How can an antibody grip a surface where exposed hydrophobic side chains lie among charges of both signs? It must cover the greasy parts without stranding a polar group or crowding a loop. The target here is a nuclear transport factor 2 family protein from a Trueperaceae bacterium, and the binder is an antibody Fv. All structures and outcomes are computed, so experiments might tell a different story.

Target: MNDGDTNDIDSARRDRRTRAVRRYFDACNAASRSIFAEVLRADCVHYFPPNAGGPYRSRDAIADLWIGFVRAVGSSWTIDRLVCDGVQAVVEWTHFKPDAGEHIRGSEWYEFDDDDMIVGIWAHYASARDVERPANQLEGFPYEEQGYPSAPPPLDDAALASRREATGRA

Starting antibody: VH: EVKLVESGGGLVQPGGSLSLSCAASGFTFSSYWMTWVRQPPGKALEWLALIRDAFNGYTTEYSASVKGRFTISRDNSQSILYLQMNALRAEDSATYYCTRNWFGGYYMDYWGQGTTLTVSS VL: DIQMTQSPASLSVSVGETVTITCRATKNIKRLLAWYQQKQGRSPQLLVYAADFLEDGVPSRFSGSGSGTQFSLRINSLQSEDFGNYYCQHYSKKGYTFGGGTKLEIK

A model of the two together, with the target as the first chain:
């Protein structure tokens, strides 16, 4: 089993875990507890930088946080880069807060259990928080020229429908 | 259960000073923005000052009506919010409320019961 | 500077009636608006945030609406416990502005 079968098994696990992370962002954007339940283990822990709140020690607490931001400021999220080696994943993300006229960029590490459920999320912000700036991101990096979004992309119809049910807004 | 309890109100002469405090419990105090709001007898609510969370470096903002006279501060080890009020005037007579903001700032989701300041000769 | 103009300043109504209170901002504030209820002799309590979301525990007879510069709070089938003062508020990361308030009185 040191041939193409082993490589196919490794690639399949990598693909499933990549899809789990993409689906986690779908859950955030749809404000959908049922989608969170597809990808987060019930005892999943989400860690944040010092003084940024948390940790959030359950799937329900994580869902409450993100659904709260969708309600409060119309939040949406993008995956700007994703790397997965089949064991762990890393995302570079943007959190748009359109009602507040701002966005925050950062990265997250993901760990999985043997059923490919997310069990741990570690957030790393690209900069210190500065309320005077509309974007909290790396200094001097040419985001737009490098293909990063500067405004939230449209959500698909399924996400908009789910978000309207959960929040009463588009 | 989130709880906010103000204290330190009383009677003060014009030009005097007074410090209010607000004891907070039931939440991770340093992770939330806190504010002071006042209400003169029979009048509308007026926002006075905010102090941000640890992530935002505990920075402050003041309304024009109190900037330079009032100072908001916090003791995160004891979970106490303060308002130092100097150069008090008759128009500062009001009930003063301590409030917590929803996570990351924004609207005021919890209010204390208030403490009353009277500035009178 | 954003100013919030709230109307009416007072309103006398009977239990069971439907009431609408309005709030106008001098600039587009999107949906960054809250409504607070203050019963006689009590501290304010949050009713509505982000223009149209009810805070947990608020009866469904309350509803908020609007965006931009025009906002409303509606109370269907008014109850005796609903009398008191109502305040709209613009919230931002640098400060807050309350409306002048609406006193809701029993007729």
């Amino acid at each position: 089993m040191n041939d193409g079968d082993t490589n196919d098994i490794d690639s399949a696990r990598r693909d499933r875990r990549t899809r789990a992370v993409r689906r986690y962002f779908d859950a955030c954007n749809a404000a959908s507890r049922s989608i969170f339940a597809e990808v987060l283990r019930a005892d999943c822990v989400h860690y944040f930088p010092p003084n940024a709140g948390g940790p959030y020690r359950s799937r329900d607490a994580i869902a409450d946080l993100w659904i709260g931001f969708v309600r409060a400021v119309g939040s949406s999220w993008t995956i700007d880069r994703l790397v997965c080696d089949g064991v762990q994943a890393v995302v570079e993300w943007t959190h748009f807060k359109p009602d507040a006229g701002e966005h925050i960029r950062g990265s997250e590490w993901y760990e999985f259990d043997d059923d490919d459920m997310i069990v741990g999320i570690w957030a790393h912000y690209a900069s210190a928080r500065d309320v005077e700036r509309p974007a909290n991101q790396l200094e001097g990096f040419p985001y737009e020229e490098q293909g990063y979004p500067s405004a939230p992309p449209p959500l698909d119809d399924a996400a908009l429908a789910s978000r309207r049910e959960a929040t009463g807004r588009a | 259960e989130v709880k906010l309890v103000e204290s330190g109100g009383g009677l003060v002469q014009p030009g005097g000073s007074l410090s209010l405090s607000c004891a907070a419990s039931g939440f991770t105090f340093s992770s939330y923005w806190m504010t002071w709001v006042r209400q003169p007898p029979g009048k509308a609510l007026e926002w006075l000052a905010l102090i941000r969370d640890a992530f935002n470096g505990y920075t402050t903002e003041y309304s024009a009506s109190v900037k330079g006279r009032f100072t908001i501060s916090r003791d995160n080890s004891q979970s106490i919010l303060y308002l130092q009020m100097n150069a008090l005037r008759a128009e500062d007579s009001a009930t003063y409320y301590c409030t917590r903001n929803w996570f990351g700032g924004y609207y005021m989701d919890y209010w204390g019961q208030g403490t009353t300041l009277t500035v009178s000769s | 500077d954003i100013q919030m103009t709230q109307s009416p300043a007072s309103l006398s109504v009977s239990v069971g009636e439907t009431v609408t209170i309005t709030c106008r901002a001098t600039k587009n504030i999107k949906r960054l608006l809250a409504w607070y209820q203050q019963k006689q002799g009590r501290s304010p309590q949050l009713l509505v945030y982000a223009a149209d979301f009810l805070e947990d525990g608020v009866p469904s007879r309350f509803s908020g609406s609007g965006s931009g510069t025009q906002f409303s709070l509606r109370i269907n089938s008014l109850q005796s416990e609903d009398f008191g003062n109502y305040y709209c508020q613009h919230y931002s990361k640098k400060g807050y502005t309350f409306g002048g308030g609406t006193k809701l009185e029993i007729k």

H: and L: mark the antibody's heavy and light chains, each numbered sequentially. Target residues have no prefix. Each round begins from the working design, the best so far.

## Round 1: H:S31G

H:S31, in CDR-H1, only grazes G53 in a target loop. What happens without its side chain?

The replacement is predicted to be harmful, and no reliable pose emerges. So faint a contact explains little, though glycine may loosen the antibody loop.

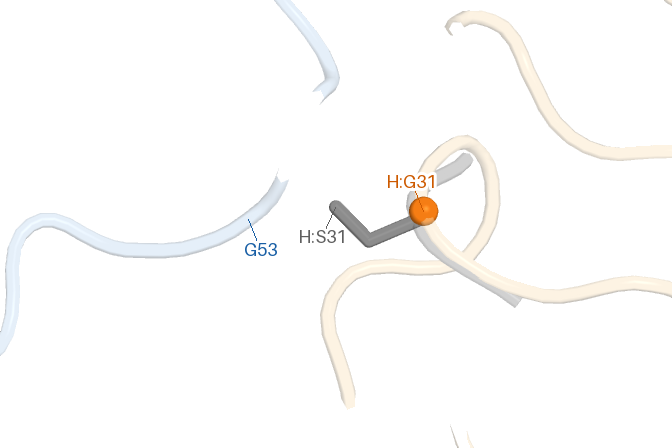
H:S31G beside G53, with the old side chain gray, the new one orange and target residues blue. Dashes in these pictures mark polar contacts in a single prediction; only those that persist from model to model count as bonds in the text.

## Round 2: H:W102Y + L:L32T + L:F53Y

H:W102, in CDR-H3, lies against G68, F69 and A72 of a target helix. L:L32 touches D99, and L:F53 meets R71, T167 and R169. How do more polar side chains fare?

Predicted affinity is far lower, and the pose is uncertain. Lost hydrophobic packing is plausible, but no single replacement can be blamed.

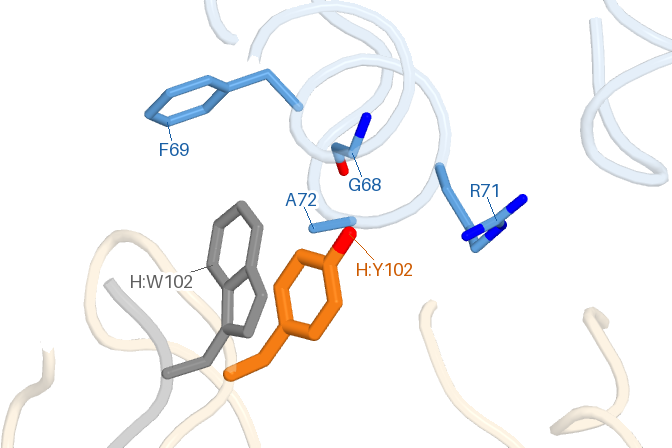
H:W102Y with G68, F69, R71 and A72.

## Round 3: H:A54S

H:A54, in CDR-H2, rests against N51. What does an added hydroxyl do?

It is predicted to destabilize the complex greatly, leaving no dependable pose. Space beside N51 may be tight, or the hydroxyl may shed water without finding a partner.

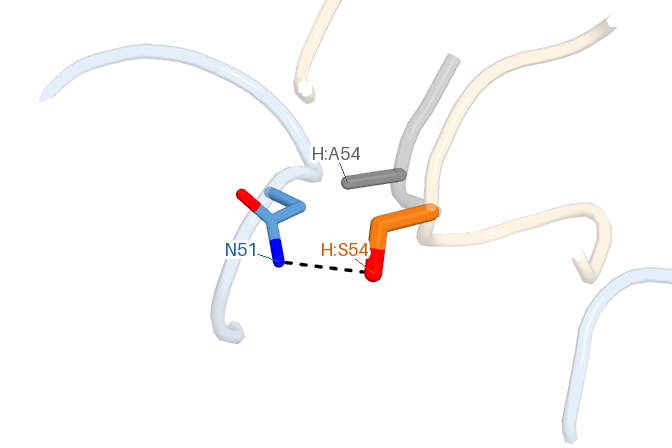
H:A54S next to N51.

## Round 4: H:S31N + H:W102G + L:G95S

H:S31 skims G53, H:W102 covers the helix, and L:G95, in CDR-L3, makes no lasting contact. What follows from changing them together?

The set is expected to hurt badly, and the antibody has no convincing placement. Removing the broad indole ring is the likeliest cause, though it is not tested alone.

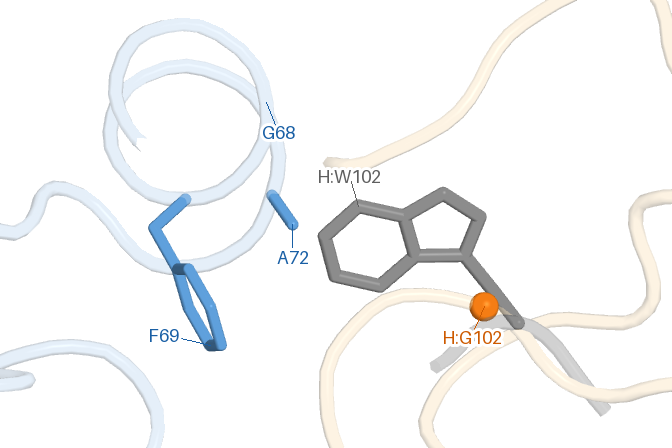
H:W102G with G68, F69 and A72.

## Round 5: H:W102Y + H:F103L + L:F53Y

Next to H:W102 on the helix, H:F103 contacts A52, G53, L65 and F69, while L:F53 lies by R71, T167 and R169. How does exchanging these aromatics play out?

Predicted affinity falls sharply, with no trustworthy pose. The two tyrosine replacements also appear in round 2, which casts suspicion on them and leaves the leucine's effect open.

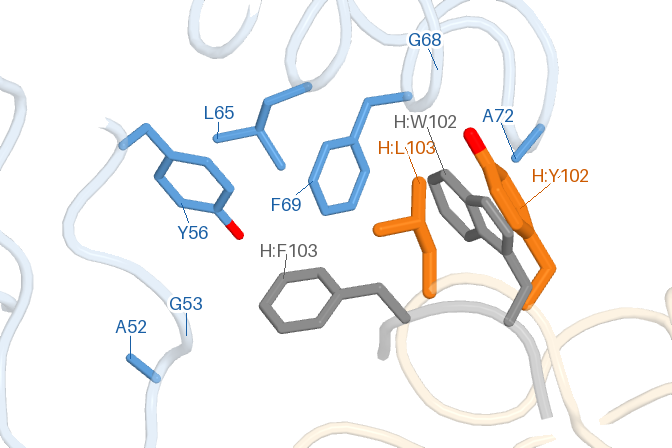
H:F103L and H:W102Y among A52, G53, Y56, L65, G68, F69 and A72.

## Round 6: H:N56P

H:N56, in CDR-H2, leans on R129. What would proline do here?

It is expected to reduce affinity severely, and the pose is unresolved. Proline restricts the backbone and might distort neighboring H:F55, which shares a backbone hydrogen bond with N51.

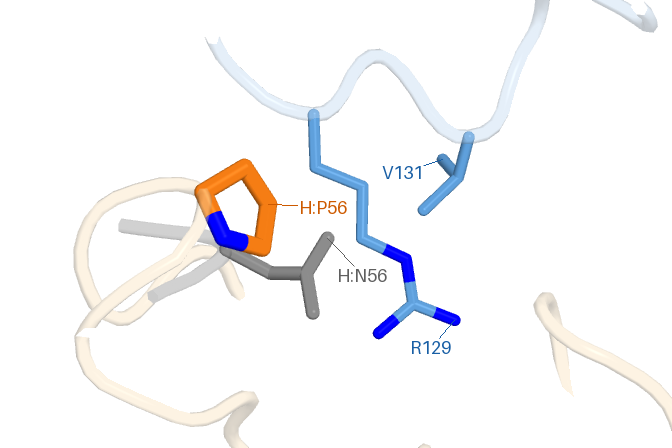
H:N56P near R129 and V131.

## Round 7: H:G104E

H:G104, in CDR-H3, has no stable contact with the target. What does a glutamate bring?

It is predicted to stabilize the complex greatly and enters the working design. H:E104 packs against F69 and forms salt bridges with K97 and R129, which probably outweigh repulsion from nearby E102. Elsewhere, H:W33 gains contact with V131, H:F103 leaves A52 and G53, and L:K93 approaches the like-charged R129.

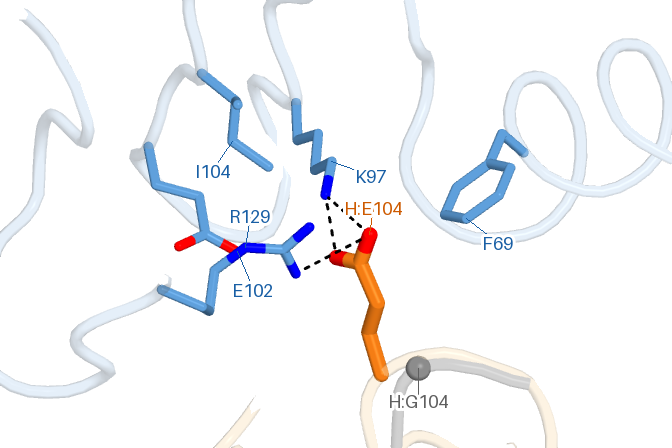
H:G104E with F69, K97, E102, I104 and R129.

## Round 8: H:F103L

H:F103 now touches L65 and F69. How does leucine compare when introduced alone?

Predicted affinity is higher, so the working design keeps it. H:L103 holds F69 but gives up L65, while H:F55 picks up A128. A smaller hydrophobic group may fit more easily beside H:E104. Its presence in round 5 was evidently a poor guide to its effect here.

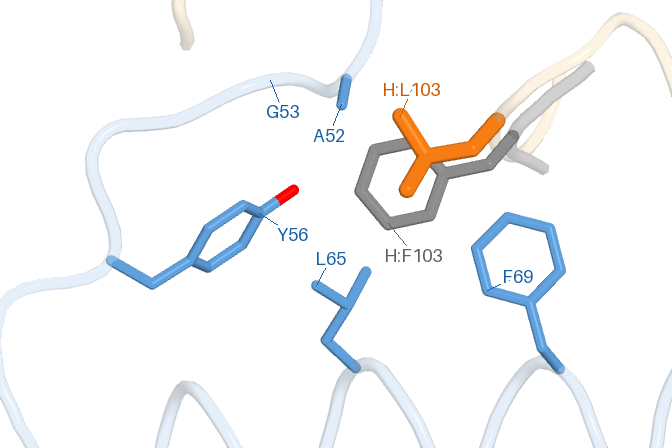
H:F103L with A52, G53, Y56, L65 and F69.

## Round 9: H:N56D + H:W102Y + H:E104G

H:N56 touches R129, H:W102 lies on the helix, and H:E104 pairs with K97 and R129. What if the negative charge moves to CDR-H2 while the tryptophan becomes tyrosine?

The combination is predicted to be very harmful and yields no credible pose. Undoing round 7 probably accounts for much of this, although the other replacements may contribute.

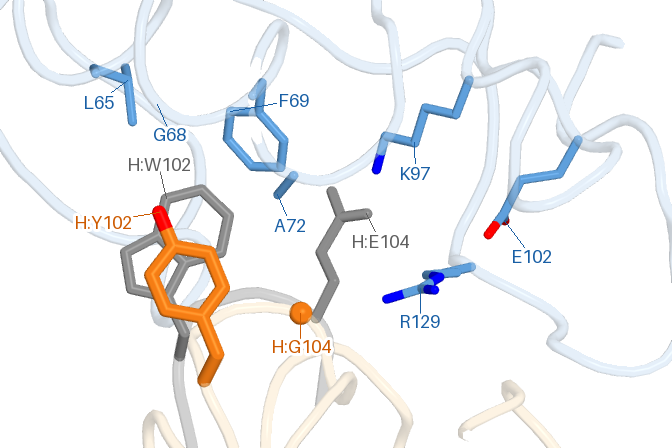
H:E104G and H:W102Y with L65, G68, F69, A72, K97, E102 and R129.

## Round 10: H:S31G + H:D53N + H:A54G

H:S31 brushes the loop from P50 to G53, H:D53 grazes N51, and H:A54 no longer makes steady contact. What comes of trimming side chains and removing a charge?

Together they are expected to enhance affinity, and all join the working design. The new residues touch the loop only lightly, but H:S30 now packs against N51, and H:F55 trades A128 for P49. The loops may nestle together better. Credit belongs to the set, especially since H:S31G alone was predicted to hurt in round 1.

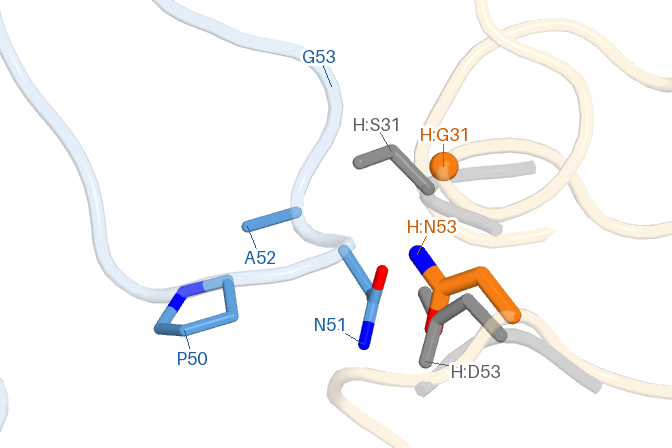
H:S31G and H:D53N beside P50, N51, A52 and G53.

## Round 11: H:F55V

H:F55 contacts P49, A52, Y125 and R129, and its backbone hydrogen-bonds to N51. How much does the ring matter?

Valine is predicted to be harmless but offers no clear gain, so phenylalanine stays. H:V55 loses P49, packs against N51 and retains the other interactions. The backbone bond and modest hydrophobic cover may suffice.

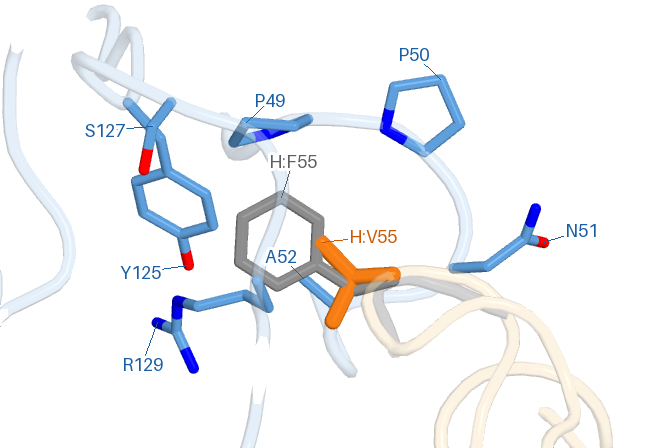
H:F55V with P49, P50, N51, A52, Y125, S127 and R129.

## Round 12: H:G54L + H:Y106V + L:D56W

H:G54 sits lightly against N51, H:Y106 in CDR-H3 covers A72 and V73, and L:D56 in CDR-L2 has no regular target partner. How do these hydrophobic replacements fare?

They are predicted to destabilize the complex strongly, and no firm pose is found. Crowding by H:L54 would agree with round 3, but the effects cannot be separated.

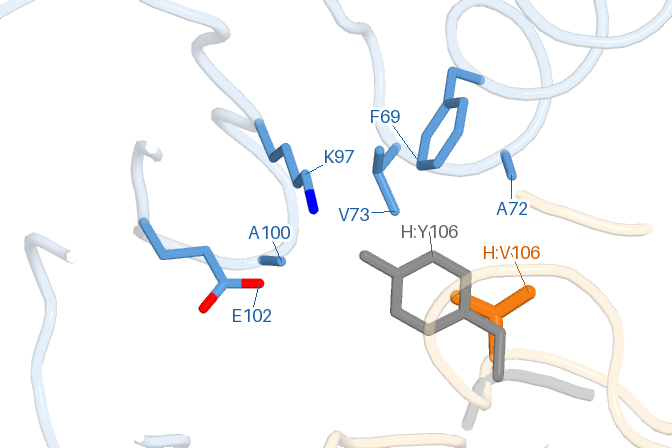
H:Y106V with F69, A72, V73, K97, A100 and E102.

## Round 13: L:F53K

L:F53, in CDR-L2, now rests on R71 and T167. What does lysine do in its place?

Predicted affinity is lower. L:K53 keeps R71 but loses T167, and H:Y106 slips off A72, while L:Y49 gains a hydrogen bond to R71. A neutral ring probably suits the arginine better than another positive charge does.

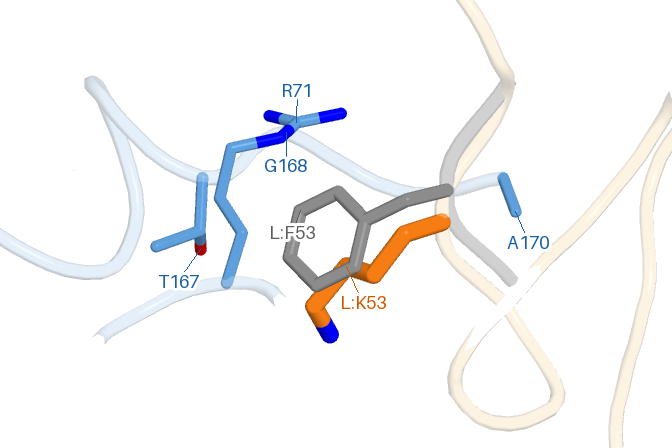
L:F53K with R71, T167, G168 and A170.

## Round 14: H:Y58T

H:Y58, in CDR-H2, just reaches N51. What does shortening it do?

Predicted affinity is about the same, and tyrosine remains. H:T58 makes no persistent contact, and H:S30 loses its packing on N51, suggesting that neither contact contributes much.

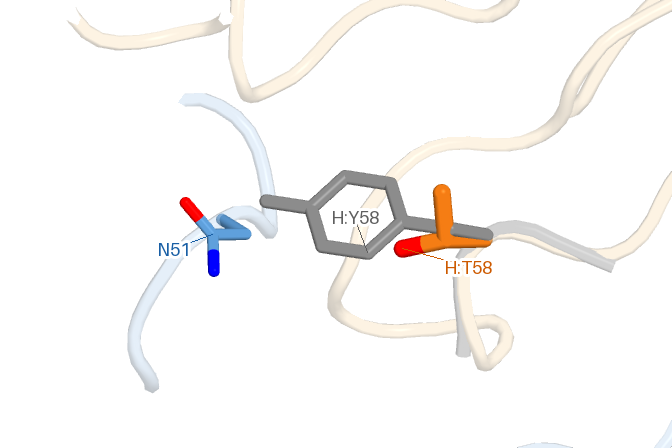
H:Y58T near N51.

## Round 15: H:Y106N

H:Y106 packs against A72 and V73. How does a small polar amide compare?

It is expected neither to help nor to hurt appreciably, so the working design stands. H:N106 merely brushes V73. This packing therefore seems dispensable, and losing the ring is unlikely by itself to explain round 12.

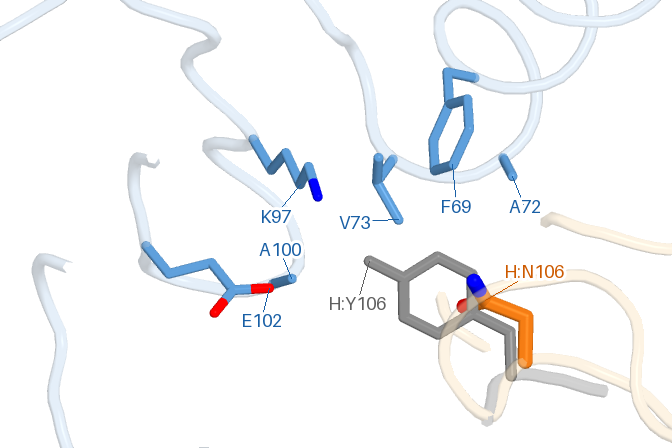
H:Y106N with F69, A72, V73, K97, A100 and E102.

## What the target wants

The best design comes from round 10 and carries H:S31G + H:D53N + H:A54G + H:F103L + H:G104E. Its predicted affinity is far higher than that of the starting antibody, and its interface is modelled with confidence.

Final antibody: VH: EVKLVESGGGLVQPGGSLSLSCAASGFTFSGYWMTWVRQPPGKALEWLALIRNGFNGYTTEYSASVKGRFTISRDNSQSILYLQMNALRAEDSATYYCTRNWLEGYYMDYWGQGTTLTVSS VL: DIQMTQSPASLSVSVGETVTITCRATKNIKRLLAWYQQKQGRSPQLLVYAADFLEDGVPSRFSGSGSGTQFSLRINSLQSEDFGNYYCQHYSKKGYTFGGGTKLEIK

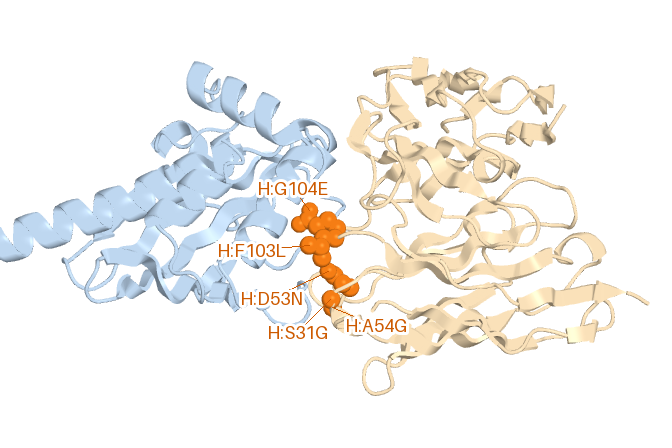
The whole final complex, with the target pale blue, the binder pale orange and side chains that differ from the start as orange spheres.

Above all, the predictions favor glutamate at H:104, reaching K97 and R129. Beside it, they prefer leucine to phenylalanine at H:103, against F69. They also support keeping H:W102 on G68, F69 and A72: every design lacking it fares far worse, though always with other replacements present.

Along the N51 loop, they favor H:G31, H:N53 and H:G54 as a set. At H:55, either phenylalanine or valine supplies hydrophobic packing and preserves the backbone hydrogen bond. On the light chain, phenylalanine suits L:53, against R71 and T167. The modelled salt bridges from L:R31 to D99, L:K93 to E102 and L:K94 to E132 remain untested.

H:58 tolerates threonine and H:106 tolerates asparagine. The predictions argue against serine and probably bulkier groups at H:54, proline at H:56, and lysine at L:53.